Mutating a nanobody against a Bacillota HTH cro/C1-type domain-containing protein

The target was an HTH cro/C1-type domain-containing protein from Bacillota, or possibly one domain of it: MEIDYKAIGQRIKIARIKKGITQEAIADIIDITPSHMSNVETGKTKVSLPTLIQIANALAVSVDVLLCDNVTSSKVIFENEAKEIFDDCDDYEIRTLVDLMKSAKEIMRKDRDRRNQFRN

The starting binder was a 120-residue nanobody: QVQLQESGGGLVQAGGSLRLSCAASGSISSPDYMGWYRQAPGKQRELVAAITSSGILLYANSVKGRFTISRDNAANTVYLQMNSLKPEDTAVYYCNVAYIPRGIFGDDYWGQGTQVTVSS

Predicted starting complex, target first:
């Protein structure tokens, strides 16, 4: 089984930036070097399970968030993202966004070249 | 809508003690993570201490052995007991609570900050 450590590293970076802390700060908490933390975030290092758990705890995220690109439950994650987008929308905004999503879905299934045939 | 009430900051002489508290209200469930960050003027924000709902404890190395984090799950309140305070502990301390749904975006809430000043 091949694990996409680059995807894991990207999700770690996103969570860290949302907390507003540096790689040095999180490295201090979990007792690793800043360069090791950088290599984890870029996927140059295959993060160990103990280190991944320490990172998840330090960033206050579930391990599921960090691993989701490597598991079959990715649809659930997108549903949660959509919920966060919709939570502050009024009925008009929701209807408009849903219509746009339906249109984009149809375009992706039909013929992408026809959508981008605007040449010259 | 989650609201955070911070208290316990102030001015203290080096070697003294302070106890910070932060109560979370407006949520149906208990926070998954509760913790304290700090930021001194011109410095980057750093995690000071955090506690998970399962009782896992995190401390910055600079505060280990001097600070103790605890939580009251019934009151959704986190405490930071700060002993043996040093001038370098001077900062604005921010309460942070997190509710971690499945997905890339968790619900993070931040307090307004409380000043801790340690005079020599």
């Amino acid at each position: 089984m091949e694990i996409d450590y680059k995807a894991i590293g990207q999700r770690i970076k996103i969570a860290r930036i949302k907390k507003g802390i540096t790689q040095e700060a999180i490295a201090d908490i979990i007792d690793i070097t800043p360069s090791h933390m950088s290599n984890v975030e870029t996927g140059k290092t295959k993060v160990s399970l103990p280190t991944l758990i320490q990172i998840a705890n330090a960033l206050a995220v579930s391990v599921d968030v960090l691993l989701c690109d490597n598991v079959t439950s990715s649809k659930v994650i997108f549903e949660n993202e959509a919920k966060e987008i919709f939570d502050d929308c009024d009925d008009y905004e929701i209807r408009t966004l849903v219509d746009l999503m339906k249109s984009a879905k149809e375009i992706m299934r039909k013929d992408r070249d026809r959508r981008n045939q605007f040449r010259n | 809508q989650v609201q955070l009430q911070e208290s316990g900051g102030g001015l203290v002489q080096a070697g003294g003690s302070l106890r910070l508290s932060c109560a979370a209200s407006g949520s149906i469930s208990s926070p998954d993570y509760m913790g304290w960050y700090r930021q001194a003027p011109g410095k980057q924000r750093e995690l000071v201490a955090a506690i998970t709902s399962s009782g896992i404890l995190l401390y910055a190395n600079s505060v280990k052995g001097r600070f103790t984090i605890s939580r009251d799950n019934a009151a959704n309140t986190v405490y930071l007991q700060m002993n043996s305070l040093k001038p370098e502990d001077t900062a604005v301390y921010y309460c942070n609570v997190a509710y971690i749904p499945r997905g890339i975006f968790g619900d993070d809430y931040w307090g307004q900050g409380t000043q801790v000043t340690v005079s020599s």

The site was largely helical, taking in target residues from R11 to D31, N57 to V65 and I77 to D88, and it mixed hydrophobic with charged side chains. Numbering runs sequentially along each chain rather than by an antibody scheme. All structures and effects on binding were computed from a model's assessment of the interface, and none was measured. Each trial mutated the best design so far, called the reference.

Trial 1. We began with I100L in CDR3. The starting nanobody had no reliable placement on the target, so I100 had no assignable contacts. The mutation was predicted to be harmless but no help, and was not kept. Placement remained uncertain with leucine.

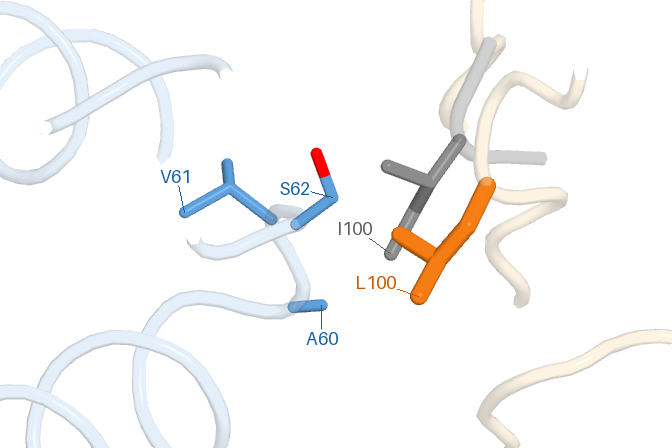
Binder mutation I100L near target A60, V61 and S62, with the old side chain gray, the new one orange and target residues blue. The close-ups each come from a single predicted structure, whose polar contacts are dashed; the description keeps to bonds found in a majority of the models.

Trial 2. L58K/Y59W changed neighboring CDR2 residues, again without dependable contacts. Predicted binding was reduced, and the start remained the reference. With neither complex well defined, the structures offered no explanation.

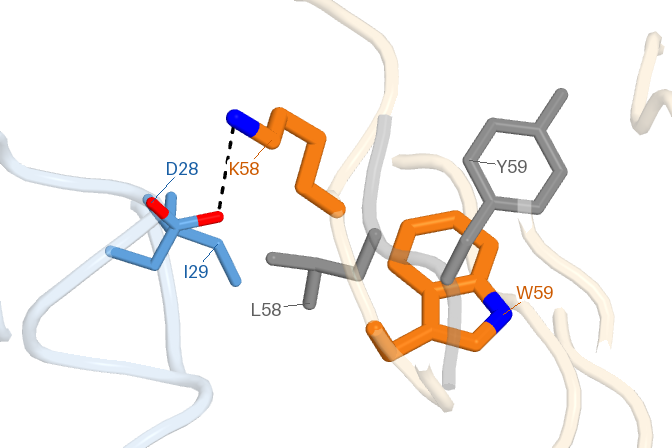
L58K/Y59W near target D28 and I29, with the old binder overlaid on the new pose.

Trial 3. Y33S/P101R replaced a CDR1 tyrosine and a CDR3 proline whose partners were likewise unknown. The pair was computed to be favorable and became the reference. The nanobody now had a defined position: R101 lay against target N80 and hydrogen-bonded to it through its own backbone, while S33 grazed target A60. Removing proline may have freed the loop, though neither mutation was tested alone here.

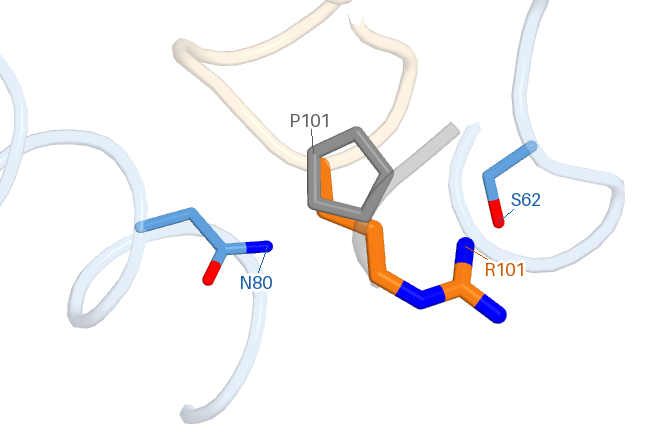
P101R with target S62 and N80.

Trial 4. At the base of CDR3, N96P replaced an asparagine that hydrogen-bonded to target K19. It was predicted to be very harmful and was dropped. The binder lost its defined position, plausibly because proline both removed that bond and distorted the strand leading into CDR3.

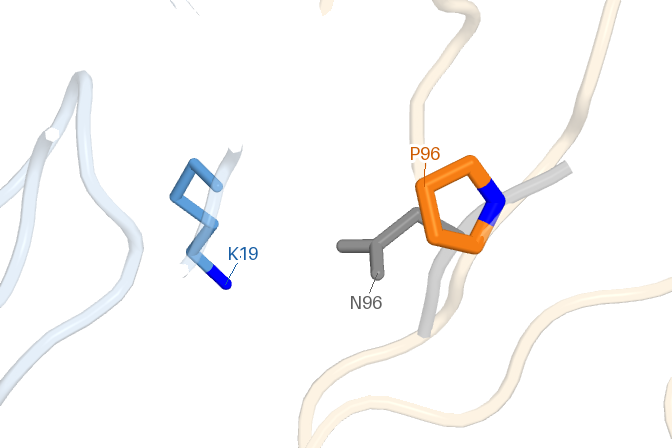
N96P beside target K19.

Trial 5. Binder I100 rested against target A60, V61 and S62, and I100K put a charge there. This was predicted to diminish binding, so isoleucine stayed. Lysine reached the same residues, but binder R101 lost its backbone bond to target N80. This uncharged patch probably suited a hydrophobic side chain better.

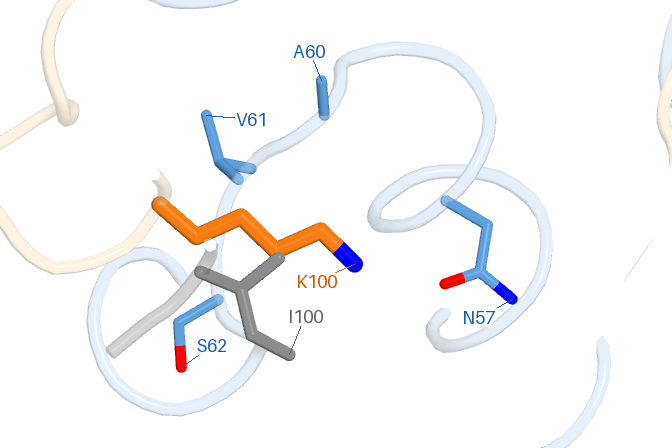
I100K with target N57, A60, V61 and S62.

Trial 6. R101T shortened the residue lying against target N80. Predicted binding improved, giving a new reference. Threonine only brushed target S62, but binder G103 gained a backbone hydrogen bond to target D64, while binder I104 and F105 met target N80 and V61, respectively. The benefit seemed to come from the surrounding loop resettling.

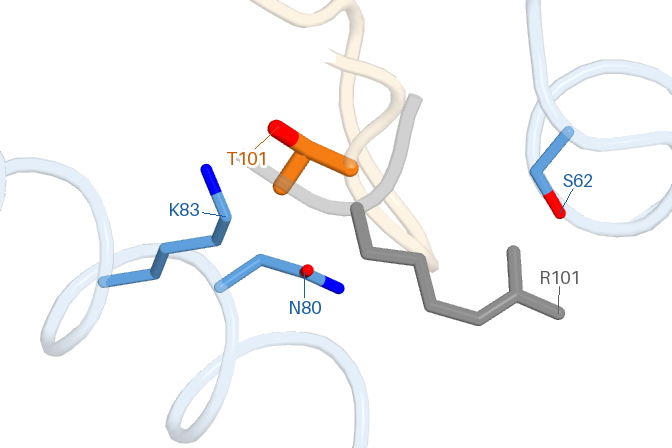
R101T with target S62, N80 and K83.

Trial 7. Next came Y99S/R102D in CDR3. Y99 had no consistent partner, and the backbone of R102 bonded to target N80. The pair was computed to be unfavorable and was discarded. D102 scarcely reached target D64, and the loop lost its G103 bond and packing against target N80 and I14. Repulsion between the aspartates was a possible cause, though Y99S could have contributed.

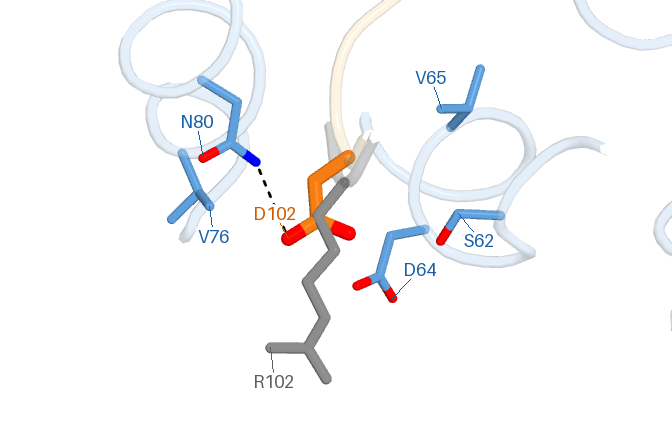
R102D with target S62, D64, V65 and N80.

Trial 8. G103F put a ring on the CDR3 glycine whose backbone bonded to target D64. It was predicted to boost binding and was carried forward. F103 packed against target D64 and I77. The backbones of binder T101 and R102 now bonded to target S62, and that of R102 to the backbone of target V65, although binder I104 left target N80. The ring probably buried more surface and steadied the loop.

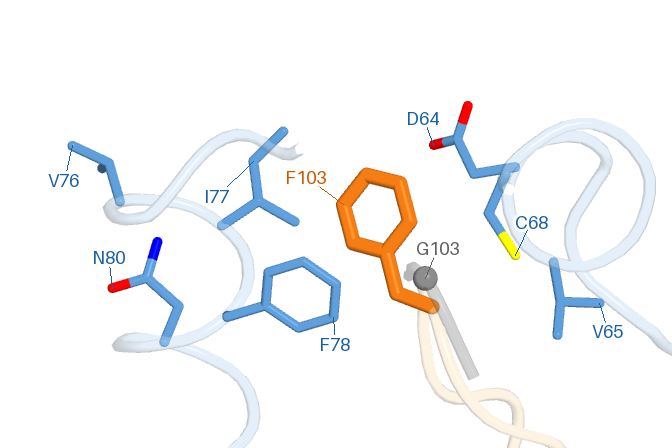
G103F among target D64, V65, I77 and N80.

Trial 9. I56T/F105L changed a CDR2 residue that skimmed target N57 and a CDR3 ring nestled among target R11, I14, A15, K18, V61 and V65. Predicted binding was sharply reduced, and the reference stood. L105 retained only target K18, binder R102 lost its backbone bonds, and T56 remained marginal. An underfilled pocket was a likely factor, but I56T could not be cleared.

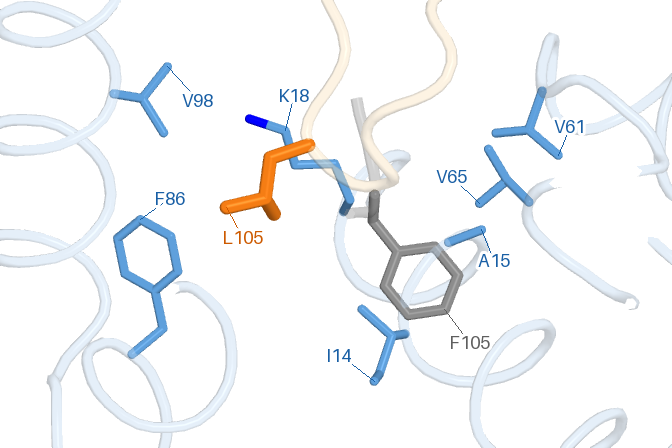
F105L with target I14, A15, K18, V61 and V65.

Trial 10. S33Y restored the original tyrosine where serine hardly reached target A60. It was predicted to be harmful and was not adopted. Y33 packed against target A60 and bonded to the backbone of A58, and binder F103 and I104 gained contacts. However, binder R102 lost its backbone bonds to target S62 and V65 and its packing on D64, which may have outweighed those gains.

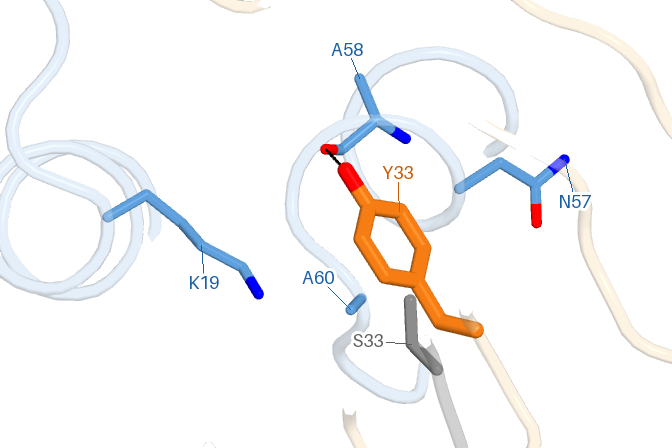
S33Y with target K19, N57, A58 and A60.

Trial 11. T101R/R102Y replaced residues whose backbones both bonded to target S62. T101 also touched target E81, while R102 bonded to target V65 and formed a salt bridge with D64. The pair was computed to be strongly unfavorable and was set aside. Both new residues made only glancing contacts, though binder F103 reached target K75. Losing the salt bridge and backbone bonds together probably loosened the loop.

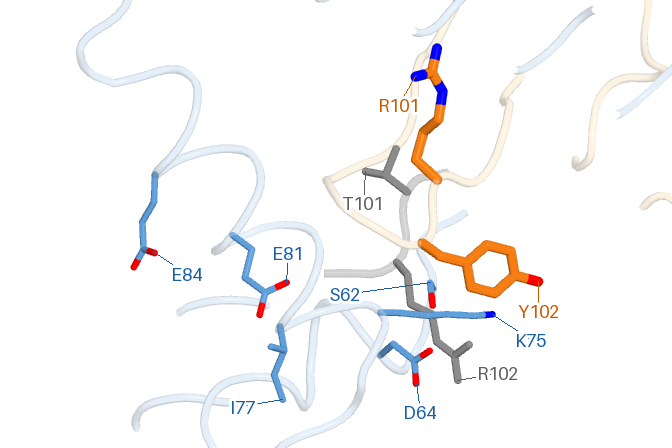
T101R/R102Y with target S62, D64, K75 and E81.

Trial 12. F103G/F105L removed the ring against target D64 and I77 along with the ring in the pocket around target I14 and V61. Predicted binding was reduced, so both phenylalanines stayed. G103 regained its backbone bond to target D64 and L105 touched target A15, K18 and V65, but the loop's bonds to target S62 and V65 vanished. This fitted the idea that the rings helped seat the backbone.

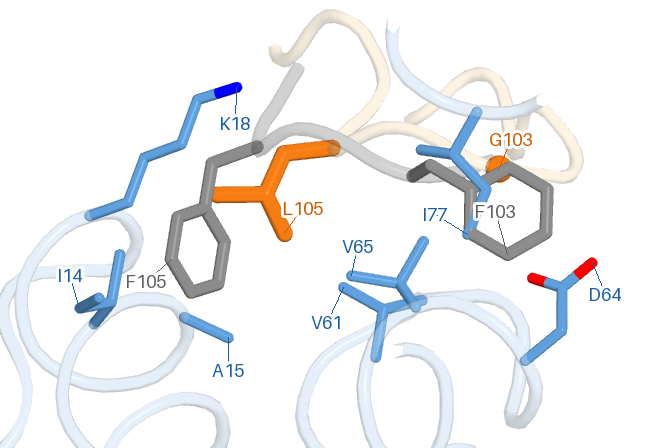
F103G/F105L with target A15, K18, D64, V65 and I77.

Trial 13. S33R placed a long, charged side chain where serine grazed target A60. It was predicted to diminish binding greatly and was rejected. R33 packed against target A60 and bonded to the backbones of N57 and A58. Meanwhile, binder R45 and N96 lost their bonds to target K19, and binder Q44 left target T22. Arginine's reach or charge may have displaced the binder from K19.

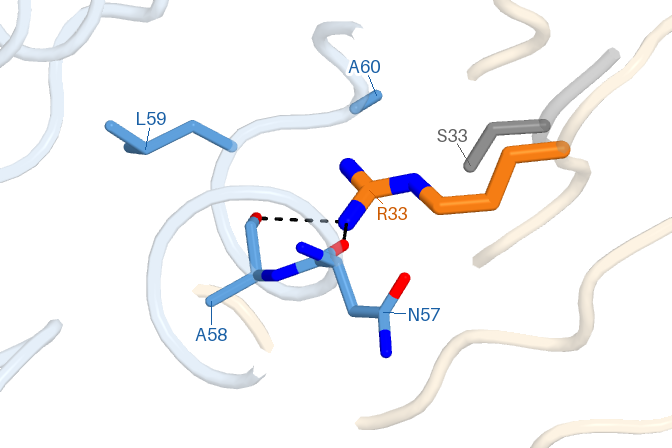
S33R with target N57, A58, L59 and A60.

Trial 14. I56T/L58I returned to CDR2, where I56 skimmed target N57 and L58 lay against target I29, N57 and A58. The pair was predicted to be very harmful, leaving the reference unchanged. T56 had no stable contact and I58 kept only target N57, although binder F103 gained target N80. Isoleucine's earlier branching may have fitted poorly, but I56T had also accompanied the large loss in trial 9.

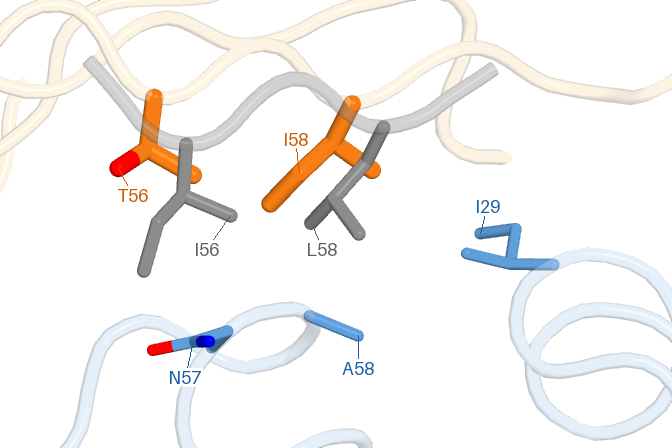
I56T/L58I with target I29, N57 and A58.

Trial 15. S33Y/T101R changed the serine near target A60 and the threonine contacting target S62 and E81. Together they were predicted to be helpful, and this became the reference. Y33 packed against target K19 and A60 and bonded to the backbone of A58. R101 kept the backbone bond to target S62, bonded to the backbone of E84 and formed a salt bridge with D88. Binder R45 and F103 added packing on target I21 and N80, respectively. Only T101R separated this design from trial 10, so arginine helped here, unlike in trial 6. Perhaps the loop, now carrying F103, aimed it toward the acidic helix.

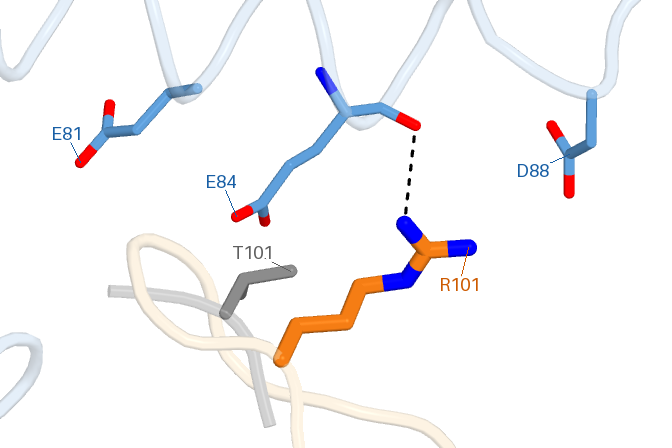
T101R with target E81, E84 and D88.

Trial 16. Y59F/F103L changed a tyrosine just reaching target I29 and the ring spread over target D64, I77, N80, E81 and E84. The pair was computed to be unfavorable and was not kept. F59 stayed peripheral, while L103 touched only target I77 and F78. The salt bridge to target D88 disappeared, as did packing on target I21 and A58. The smaller residue at 103 seemed the likelier cause, though it was not isolated.

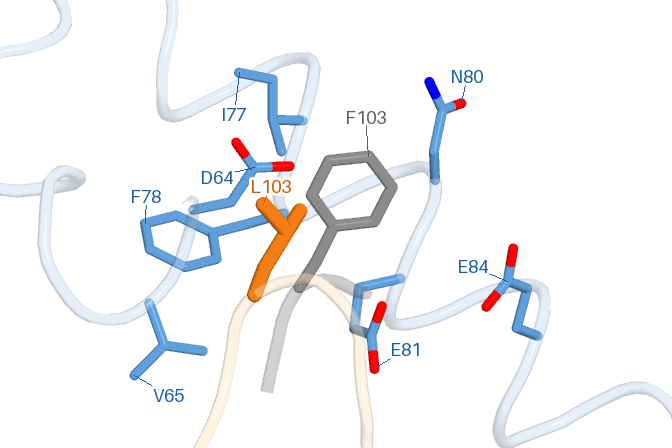
F103L with target D64, I77, F78, N80, E81 and E84.

The best design overall came from trial 15: QVQLQESGGGLVQAGGSLRLSCAASGSISSPDYMGWYRQAPGKQRELVAAITSSGILLYANSVKGRFTISRDNAANTVYLQMNSLKPEDTAVYYCNVAYIRRFIFGDDYWGQGTQVTVSS

It differed from the start only by P101R/G103F, yet its predicted binding was greatly improved and its interface was modelled with confidence.

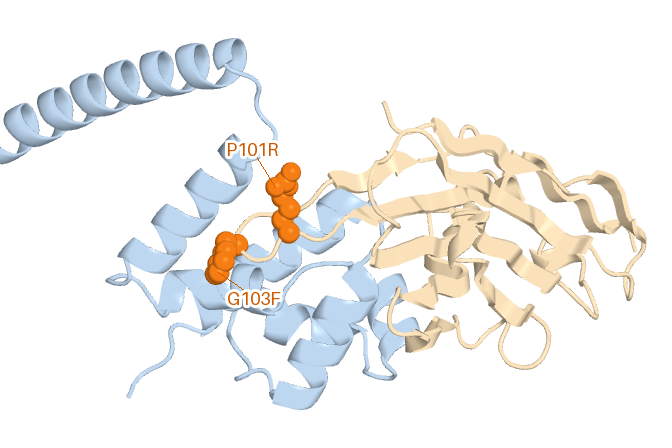
The final complex, with the target pale blue, the binder pale orange and side chains differing from the start as orange spheres.

So what did this target want? The predictions favored a CDR3 with its backbone bonded to target S62 and hydrophobic I100 against target A60 and V61. They favored aromatic rings at binder 103, beside target D64 and I77, and at 105, in the pocket around target I14 and V61. With those rings present, arginines at 101 and 102 paired with target D88 and D64, respectively.

Around target K19, the preferred model gathered binder Y33, R45, N96, D108 and W110, with Y33 favored only alongside R101. Binder Y37, L47 and L58 covered hydrophobic target I21 and I29, and binder N61 hydrogen-bonded to target D28 and D31.

The predictions disfavored proline at binder 96, lysine at 100 and arginine at 33, as well as paired mutations that replaced R102, shrank either CDR3 phenylalanine, or altered I56 or L58. New local contacts tended not to pay when they cost the bonds holding the rest of the interface.